# Side-chain replacements in a minibinder against a TetR family regulator

The site on this target, a TetR family transcriptional regulator from Alphaproteobacteria, mixes small nonpolar patches with acidic and basic side chains, spread over helices and loops. A binder has to cover the nonpolar surface while leaving nearby charges and backbone groups with either a polar partner or access to water.

Target sequence: MRVRTQAKRQAIVDIAGSMFLRHGYAQVSMAAVAAEVGGSKGTLYGYFPSKADLFAAFVVQAGEDAFAPLMDAIDKEQDAANTLKALGMNYLRLLLRPKIIAITRLVVSEAGRATDLSAIYFDIGPRRVLDRFIQIFETMKMSGKLVPPDSAQAAREFKALCEAGLYEPVLLGVAGIPSERDMEANVAATVDIMCTRYGPTKSRRRPKAPAKQSSTTRVTRRKKPPDGDVLRQQNDLLPEKAHQEQSYRT

Starting binder, 91 residues with three helices at the interface: MTDEERRRRIKGYVSLLNFFYTQAKKSGGKEAEKSYRLMRIVRGMMLPFLAESIEEAKREIEKAKREGDEEKARFYEEVLEKLEALFEANE

This is the structural model for those sequences.
Amino acid sequence: MRVRTQAKRQAIVDIAGSMFLRHGYAQVSMAAVAAEVGGSKGTLYGYFPSKADLFAAFVVQAGEDAFAPLMDAIDKEQDAANTLKALGMNYLRLLLRPKIIAITRLVVSEAGRATDLSAIYFDIGPRRVLDRFIQIFETMKMSGKLVPPDSAQAAREFKALCEAGLYEPVLLGVAGIPSERDMEANVAATVDIMCTRYGPTKSRRRPKAPAKQSSTTRVTRRKKPPDGDVLRQQNDLLPEKAHQEQSYRT
Amino acid sequence: MTDEERRRRIKGYVSLLNFFYTQAKKSGGKEAEKSYRLMRIVRGMMLPFLAESIEEAKREIEKAKREGDEEKARFYEEVLEKLEALFEANE
């Protein structure tokens, strides 16, 4: 049996992803991918059982490092406005990545024919984004920094407002990728709306001794950990390096 | 790849797995099967990445020992231990 490697798996995903973007999902066959990689169709199926699985791997690869800032994001010492500014900027940087835009266009073009493709994309990207936003609004609600009656609705409003006026023209190809300044302006307007609508009432706002405790919300599920080896692993992520690696040689 | 980039990528994979596991538990039938299918895909990407990261950590330990850098060796020994635990729990 051939030894599978990260390099081989990576090359398959890179090649297939390029083919999907150039030719469309429907026009790419597993046989064509195997030929482009320089291997047999059987070897390819050993790595990826289907074209849909290969597409899912491509989507994960394309967005994963850009998702990390969304998952890391809560500094408990920040007020609601600064928390939402960071969240909105990190969201727009993910959403407006050239490769993510290209994948989104591909998915939209196939939506009438390949609902499987749309479901895969939605579950990996948009559904996770919204779930994360809901978690963040719940965290701010529990701390009293914002008081939305419905955190899920507030999260949907925030997402939509961040996108407003920027995303659709880019997706349709009638505008280029916005500058950081344009994104900042959109996010600032969104934050103002959200904080005005959902801010705590002034009549009950009293200065409180600052809590040293900031709650960096780790990506953990709900209060009750699910049964499963995967969920127990969240607490064993890699240690931070103490120092040294900040000296770069160019 | 830097150690920070590696941490972010592993965190991303674990976050995806946790999300789909939760989705599978909330649903049944065909919807749960879709979530489990996506988990399998993510593991298929994560496990080879962890295996490569394990080998890289071993090389860093050997390098640090050759250089007499005990602090660096202990750091990468801890990294190695955590990578192996993640790999084993998800294989």

All structures and binding outcomes here are computed predictions, with no affinity measurements behind them. Every replacement is in the binder, and each mutant is compared with the parent sequence, meaning the best design up to that point.

## Tyrosine in place of Arg8

Tyrosine in place of Arg8, in helix 1, is predicted to diminish binding. The arginine rests against target Ala68. A broad, rigid ring may fit there less easily than a flexible chain, but the mutant yields no reliable model of the complex to confirm this. The parent sequence is kept.

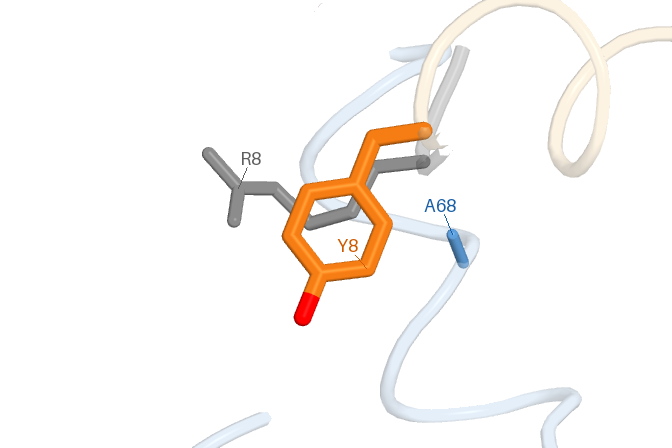
Tyrosine (orange) in place of binder Arg8 (gray), with target Ala68 in blue. The close-ups each come from a single predicted structure, whose polar contacts are dashed; some don't hold up in repeat predictions, and the text doesn't count them.

## Alanine in place of Ile41

With alanine in place of Ile41, in helix 2, the mutant is predicted to bind much more weakly. Isoleucine lies against target Asp53, Ala56 and Ala57, where the small alanines leave room for a branched hydrocarbon. A lone methyl group probably leaves that space unfilled, although the mutant cannot be placed on the target with confidence. Ile41 stays.

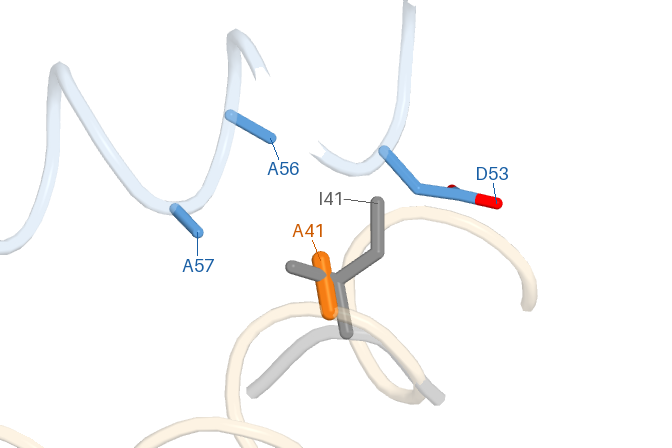
Alanine in place of binder Ile41, with target Asp53, Ala56 and Ala57.

## Asparagine in place of Arg8, tyrosine in place of Ser35

Asparagine in place of Arg8, together with tyrosine in place of Ser35, comes out ahead in the prediction. The compact asparagine keeps the contact with target Ala68 and adds Asp65. In helix 2, the serine has no stable partner, whereas the longer tyrosine reaches target Asp123 and hydrogen-bonds to it.

The binder also shifts, bringing its Leu17 against target Leu231 and its Lys34 into a salt bridge with target Asp123. Neither replacement can be credited alone, and both enter the parent sequence.

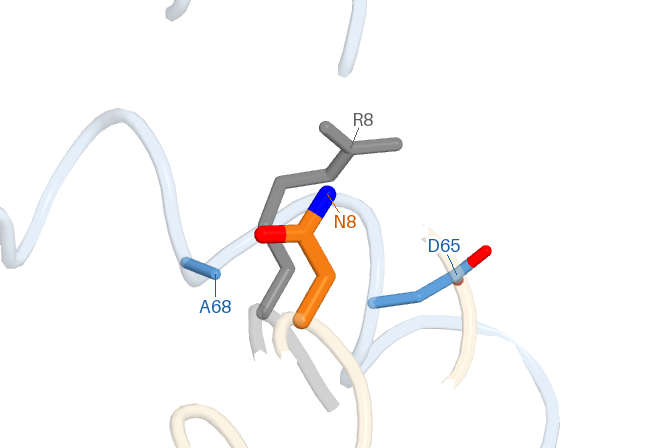
Asparagine in place of binder Arg8, with target Asp65 and Ala68.

## Asparagine in place of Phe75, threonine in place of Glu78

Asparagine in place of Phe75 and threonine in place of Glu78, both in helix 3, leave predicted binding about the same. The phenylalanine lies along the target loop at Pro239, Glu240 and Lys241, and the glutamate meets Pro239. Neither shorter side chain holds a contact, and binder Arg7 loses its salt bridge to target Glu240. This suggests that these loop contacts contribute little. Neither replacement is kept.

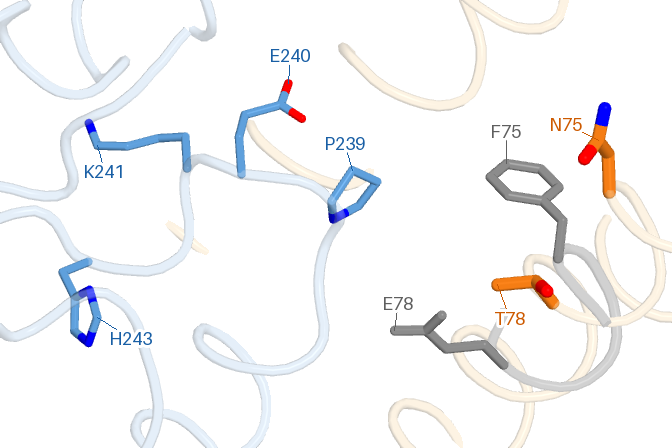
Asparagine and threonine in place of binder Phe75 and Glu78, with target Pro239, Glu240, Lys241 and His243.

## Leucine in place of Phe75

Leucine in place of Phe75 comes out level in the prediction. Although still hydrophobic, leucine does not retain the ring's loop contacts. The binder moves, separating its Arg7 from target Glu240 and its Val79 from target Pro239. The ring again appears dispensable, but the parent sequence stands.

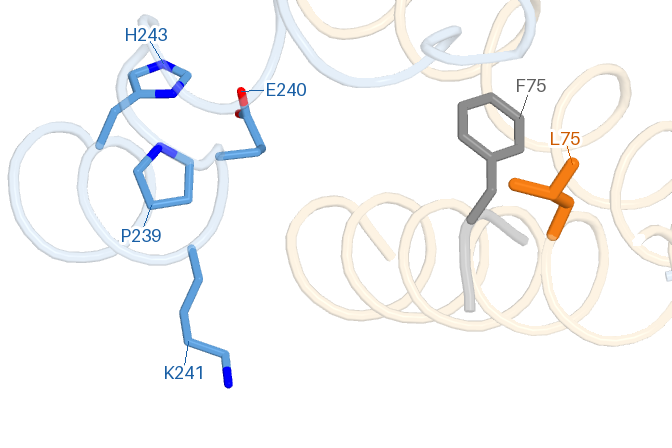
Leucine in place of binder Phe75, with target Pro239, Glu240, Lys241 and His243.

## Arginine in place of Glu71

Arginine in place of Glu71, a charge reversal in helix 3, has little effect on predicted binding. The glutamate has no lasting target contact, while arginine reaches target His243 as the binder shifts. Loss of the salt bridge between binder Arg7 and target Glu240 may offset this, or both may be minor. Glu71 stays.

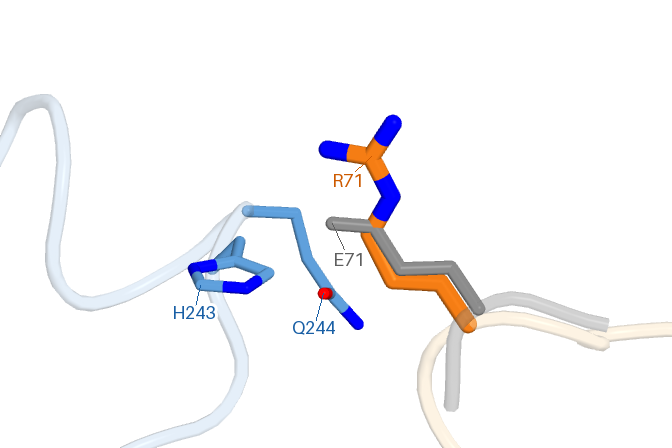
Arginine in place of binder Glu71, with target His243 and Gln244.

## Aspartate in place of Glu78

The mutant with aspartate in place of Glu78 is predicted to bind about as tightly as the parent sequence. Aspartate keeps the charge but is a methylene shorter, and in the shifted complex it no longer reaches target Pro239. That contact seems to matter little, and the replacement is set aside.

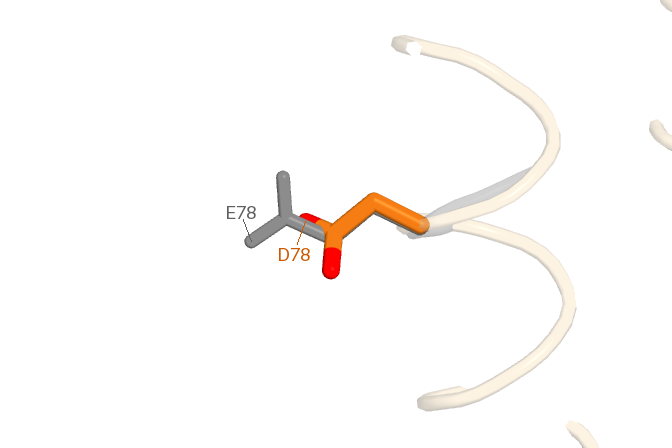
Aspartate in place of binder Glu78, with the parent binder laid onto the new pose.

## Tyrosine in place of Arg7

Tyrosine in place of Arg7, in helix 1, neither boosts nor diminishes predicted binding appreciably. The ring keeps arginine's contact with target Leu238 but cannot form its salt bridge to Glu240.

As the binder repositions, its Met1 backbone hydrogen-bonds to target Arg249 and its Arg9 to target Gln10. However, binder Arg6 approaches the like charge of target Arg249, and binder Phe75 leaves target Lys241. These changes may cancel. Arg7 is retained.

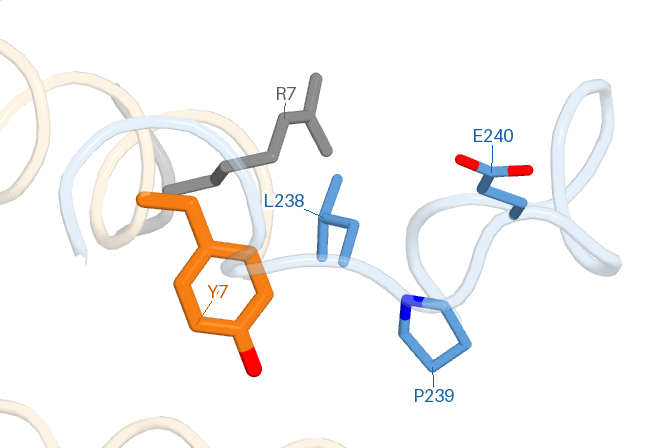
Tyrosine in place of binder Arg7, with target Leu238, Pro239 and Glu240.

## Asparagine in place of Asp3

Predicted binding holds steady with asparagine in place of Asp3, near the start of helix 1. In the parent sequence the aspartate only grazes target Lys241, so there is probably little to lose by removing its charge. Asparagine finds no regular partner, and binder Arg7 again loses its salt bridge to target Glu240. Asp3 stays.

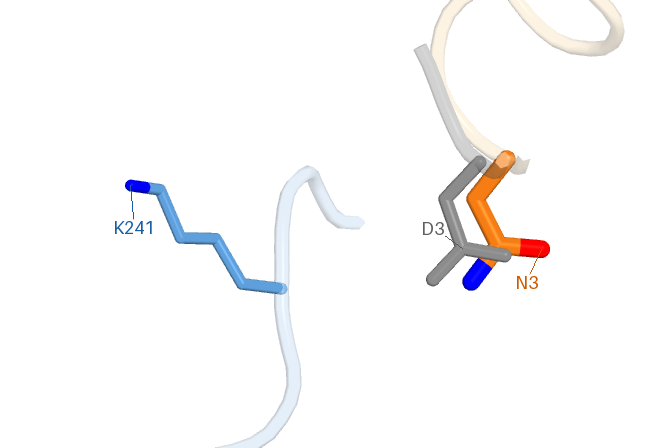
Asparagine in place of binder Asp3, with target Lys241.

## Glutamine in place of Arg7

Glutamine in place of Arg7 roughly ties with the parent sequence in the prediction. Like tyrosine, it keeps target Leu238 and gives up Glu240. The binder settles differently: its Ile10 meets target Leu237, its Lys72 and Phe75 meet target Tyr248, and Phe75 leaves target Lys241. A positive charge at binder position 7 appears optional. The replacement is not adopted.

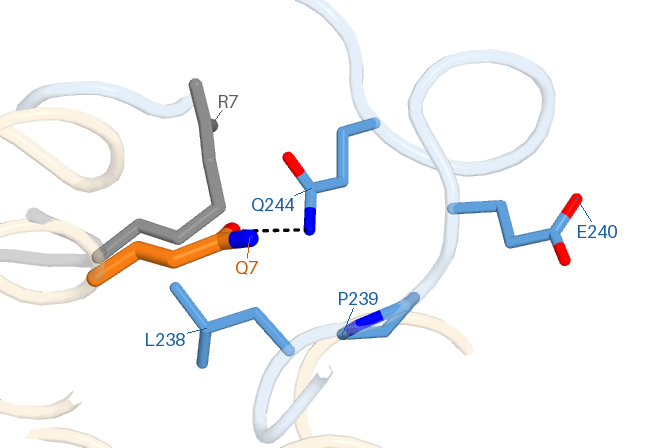
Glutamine in place of binder Arg7, with target Leu238, Pro239, Glu240 and Gln244.

## Tyrosine in place of Lys25

Tyrosine in place of Lys25, late in helix 1, makes no clear difference to predicted binding. The lysine merely brushes target Arg221. Tyrosine lies against target Pro225 and Pro226, while binder Tyr21 gains contact with target Leu231. Aromatic rings often pair well with proline, so the contacts do not explain the lack of benefit. Lys25 remains.

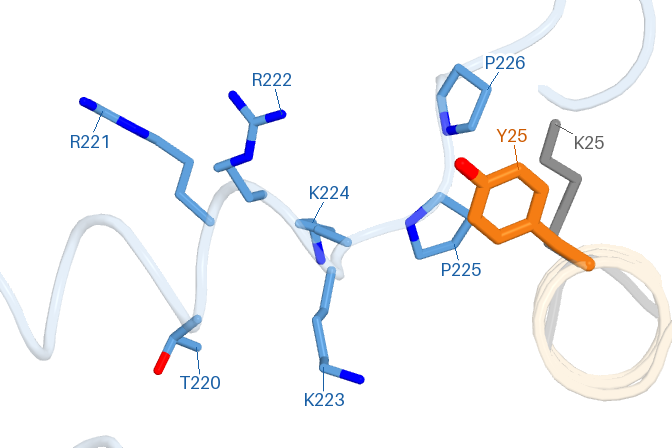
Tyrosine in place of binder Lys25, with the target stretch from Thr220 to Pro226.

## Tyrosine in place of Ile10, arginine in place of Lys11

Tyrosine in place of Ile10 and arginine in place of Lys11, neighbors in helix 1, come out even in the prediction. Tyrosine contacts target Pro239 where isoleucine contacts Leu238. Arginine preserves lysine's salt bridge to target Asp72 but loses Ala68.

The binder shifts so that its Val42, Met45 and Leu47 meet target Val60, Val13 and Gln6, respectively, while its Arg7 and Phe75 release target Glu240 and Lys241. Contact seems to be redistributed without net gain, and the pair is dropped.

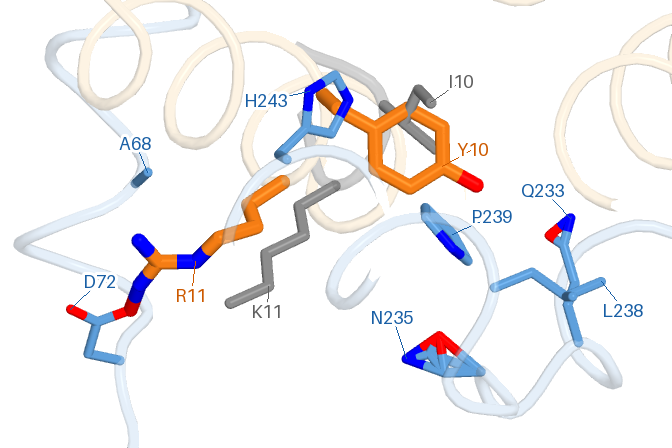
Tyrosine and arginine in place of binder Ile10 and Lys11, with target residues including Ala68, Asp72, Leu238 and Pro239.

## Threonine in place of Asn18

Threonine in place of Asn18, in helix 1, leaves predicted binding essentially unchanged. Asparagine sits against target Leu231, which threonine scarcely reaches, and the salt bridge from binder Arg7 to target Glu240 lapses. Close packing here does not appear critical. The parent sequence carries on.

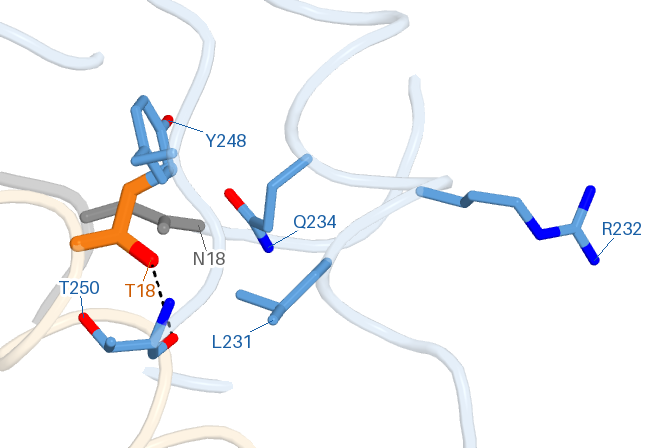
Threonine in place of binder Asn18, with target residues including Leu231, Arg232 and Gln234.

## Asparagine in place of Met45

Asparagine in place of Met45, in helix 2, is predicted to boost binding. Methionine covers target Ala57, Val60 and Gln61 without hydrogen bonding. With a shift of the binder, asparagine still touches target Val60 and forms hydrogen bonds to target Arg9 and the backbone of Ala57. An amide can both donate and accept hydrogen bonds, which probably suits the polar border of this nonpolar patch. Asn45 joins the parent sequence.

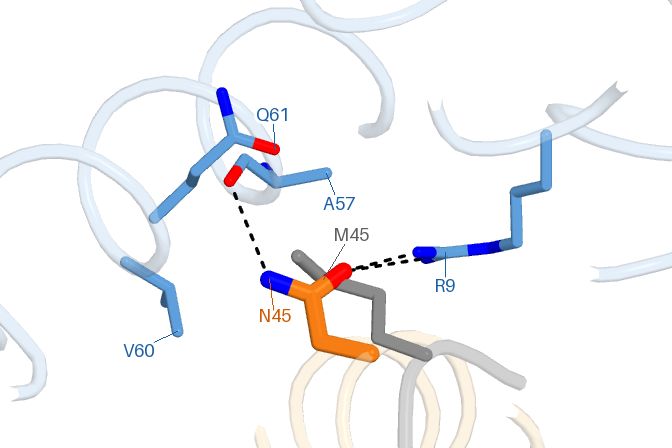
Asparagine in place of binder Met45, with target Arg9, Ala57, Val60 and Gln61.

## Tyrosine in place of Gly12

With tyrosine in place of Gly12, in helix 1, the mutant is predicted to bind more tightly. Glycine, lacking a side chain, makes only glancing contact with target Glu64, Ala68 and Arg128. Tyrosine nestles against target Val60, Gly63, Glu64 and Phe67 and hydrogen-bonds to the Val60 backbone. It probably fills space left open beside target Gly63.

The binder also adjusts, pairing its Arg9 with target Asp65 in a salt bridge and bringing its Tyr21 against target Asp227. Tyr12 is carried forward.

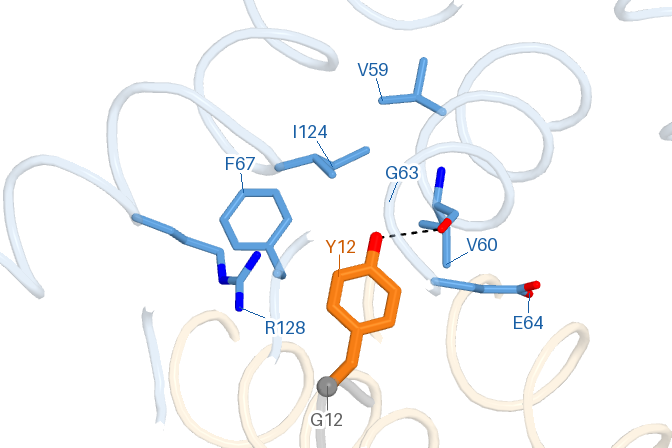
Tyrosine in place of binder Gly12, with target residues including Val60, Gly63, Glu64 and Phe67.

## Asn8, Tyr12, Tyr35 and Asn45 together

The best design overall carries these four replacements and comes out far ahead of the starting binder in the prediction, with a confidently modelled interface.

Final sequence: MTDEERRNRIKYYVSLLNFFYTQAKKSGGKEAEKYYRLMRIVRGNMLPFLAESIEEAKREIEKAKREGDEEKARFYEEVLEKLEALFEANE

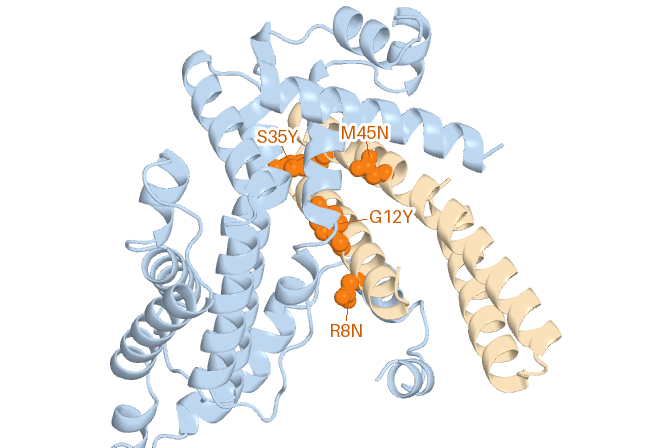
The final complex, with the target pale blue, the binder pale orange and side chains that differ from the start as orange spheres.

The predictions favor building on binder helices 1 and 2, opposite the target stretch from Asp53 to Ala68. They prefer a substantial hydrophobic side chain at binder position 41, an aromatic ring with a hydrogen-bond donor at 12, and a short amide at 45. A compact polar residue at 8 and a tyrosine at 35 reaching target Asp123 are supported only as a pair. Binder Leu16, Phe19 and Phe20 also cover the target helix around Ile124 and Arg128, though no mutant tests them.

The predictions argue against shrinking binder Ile41 to alanine or placing tyrosine at position 8. They give little reason to pursue contacts with the target loop around Pro239 and Glu240, where packing and salt bridges come and go with little change in predicted binding.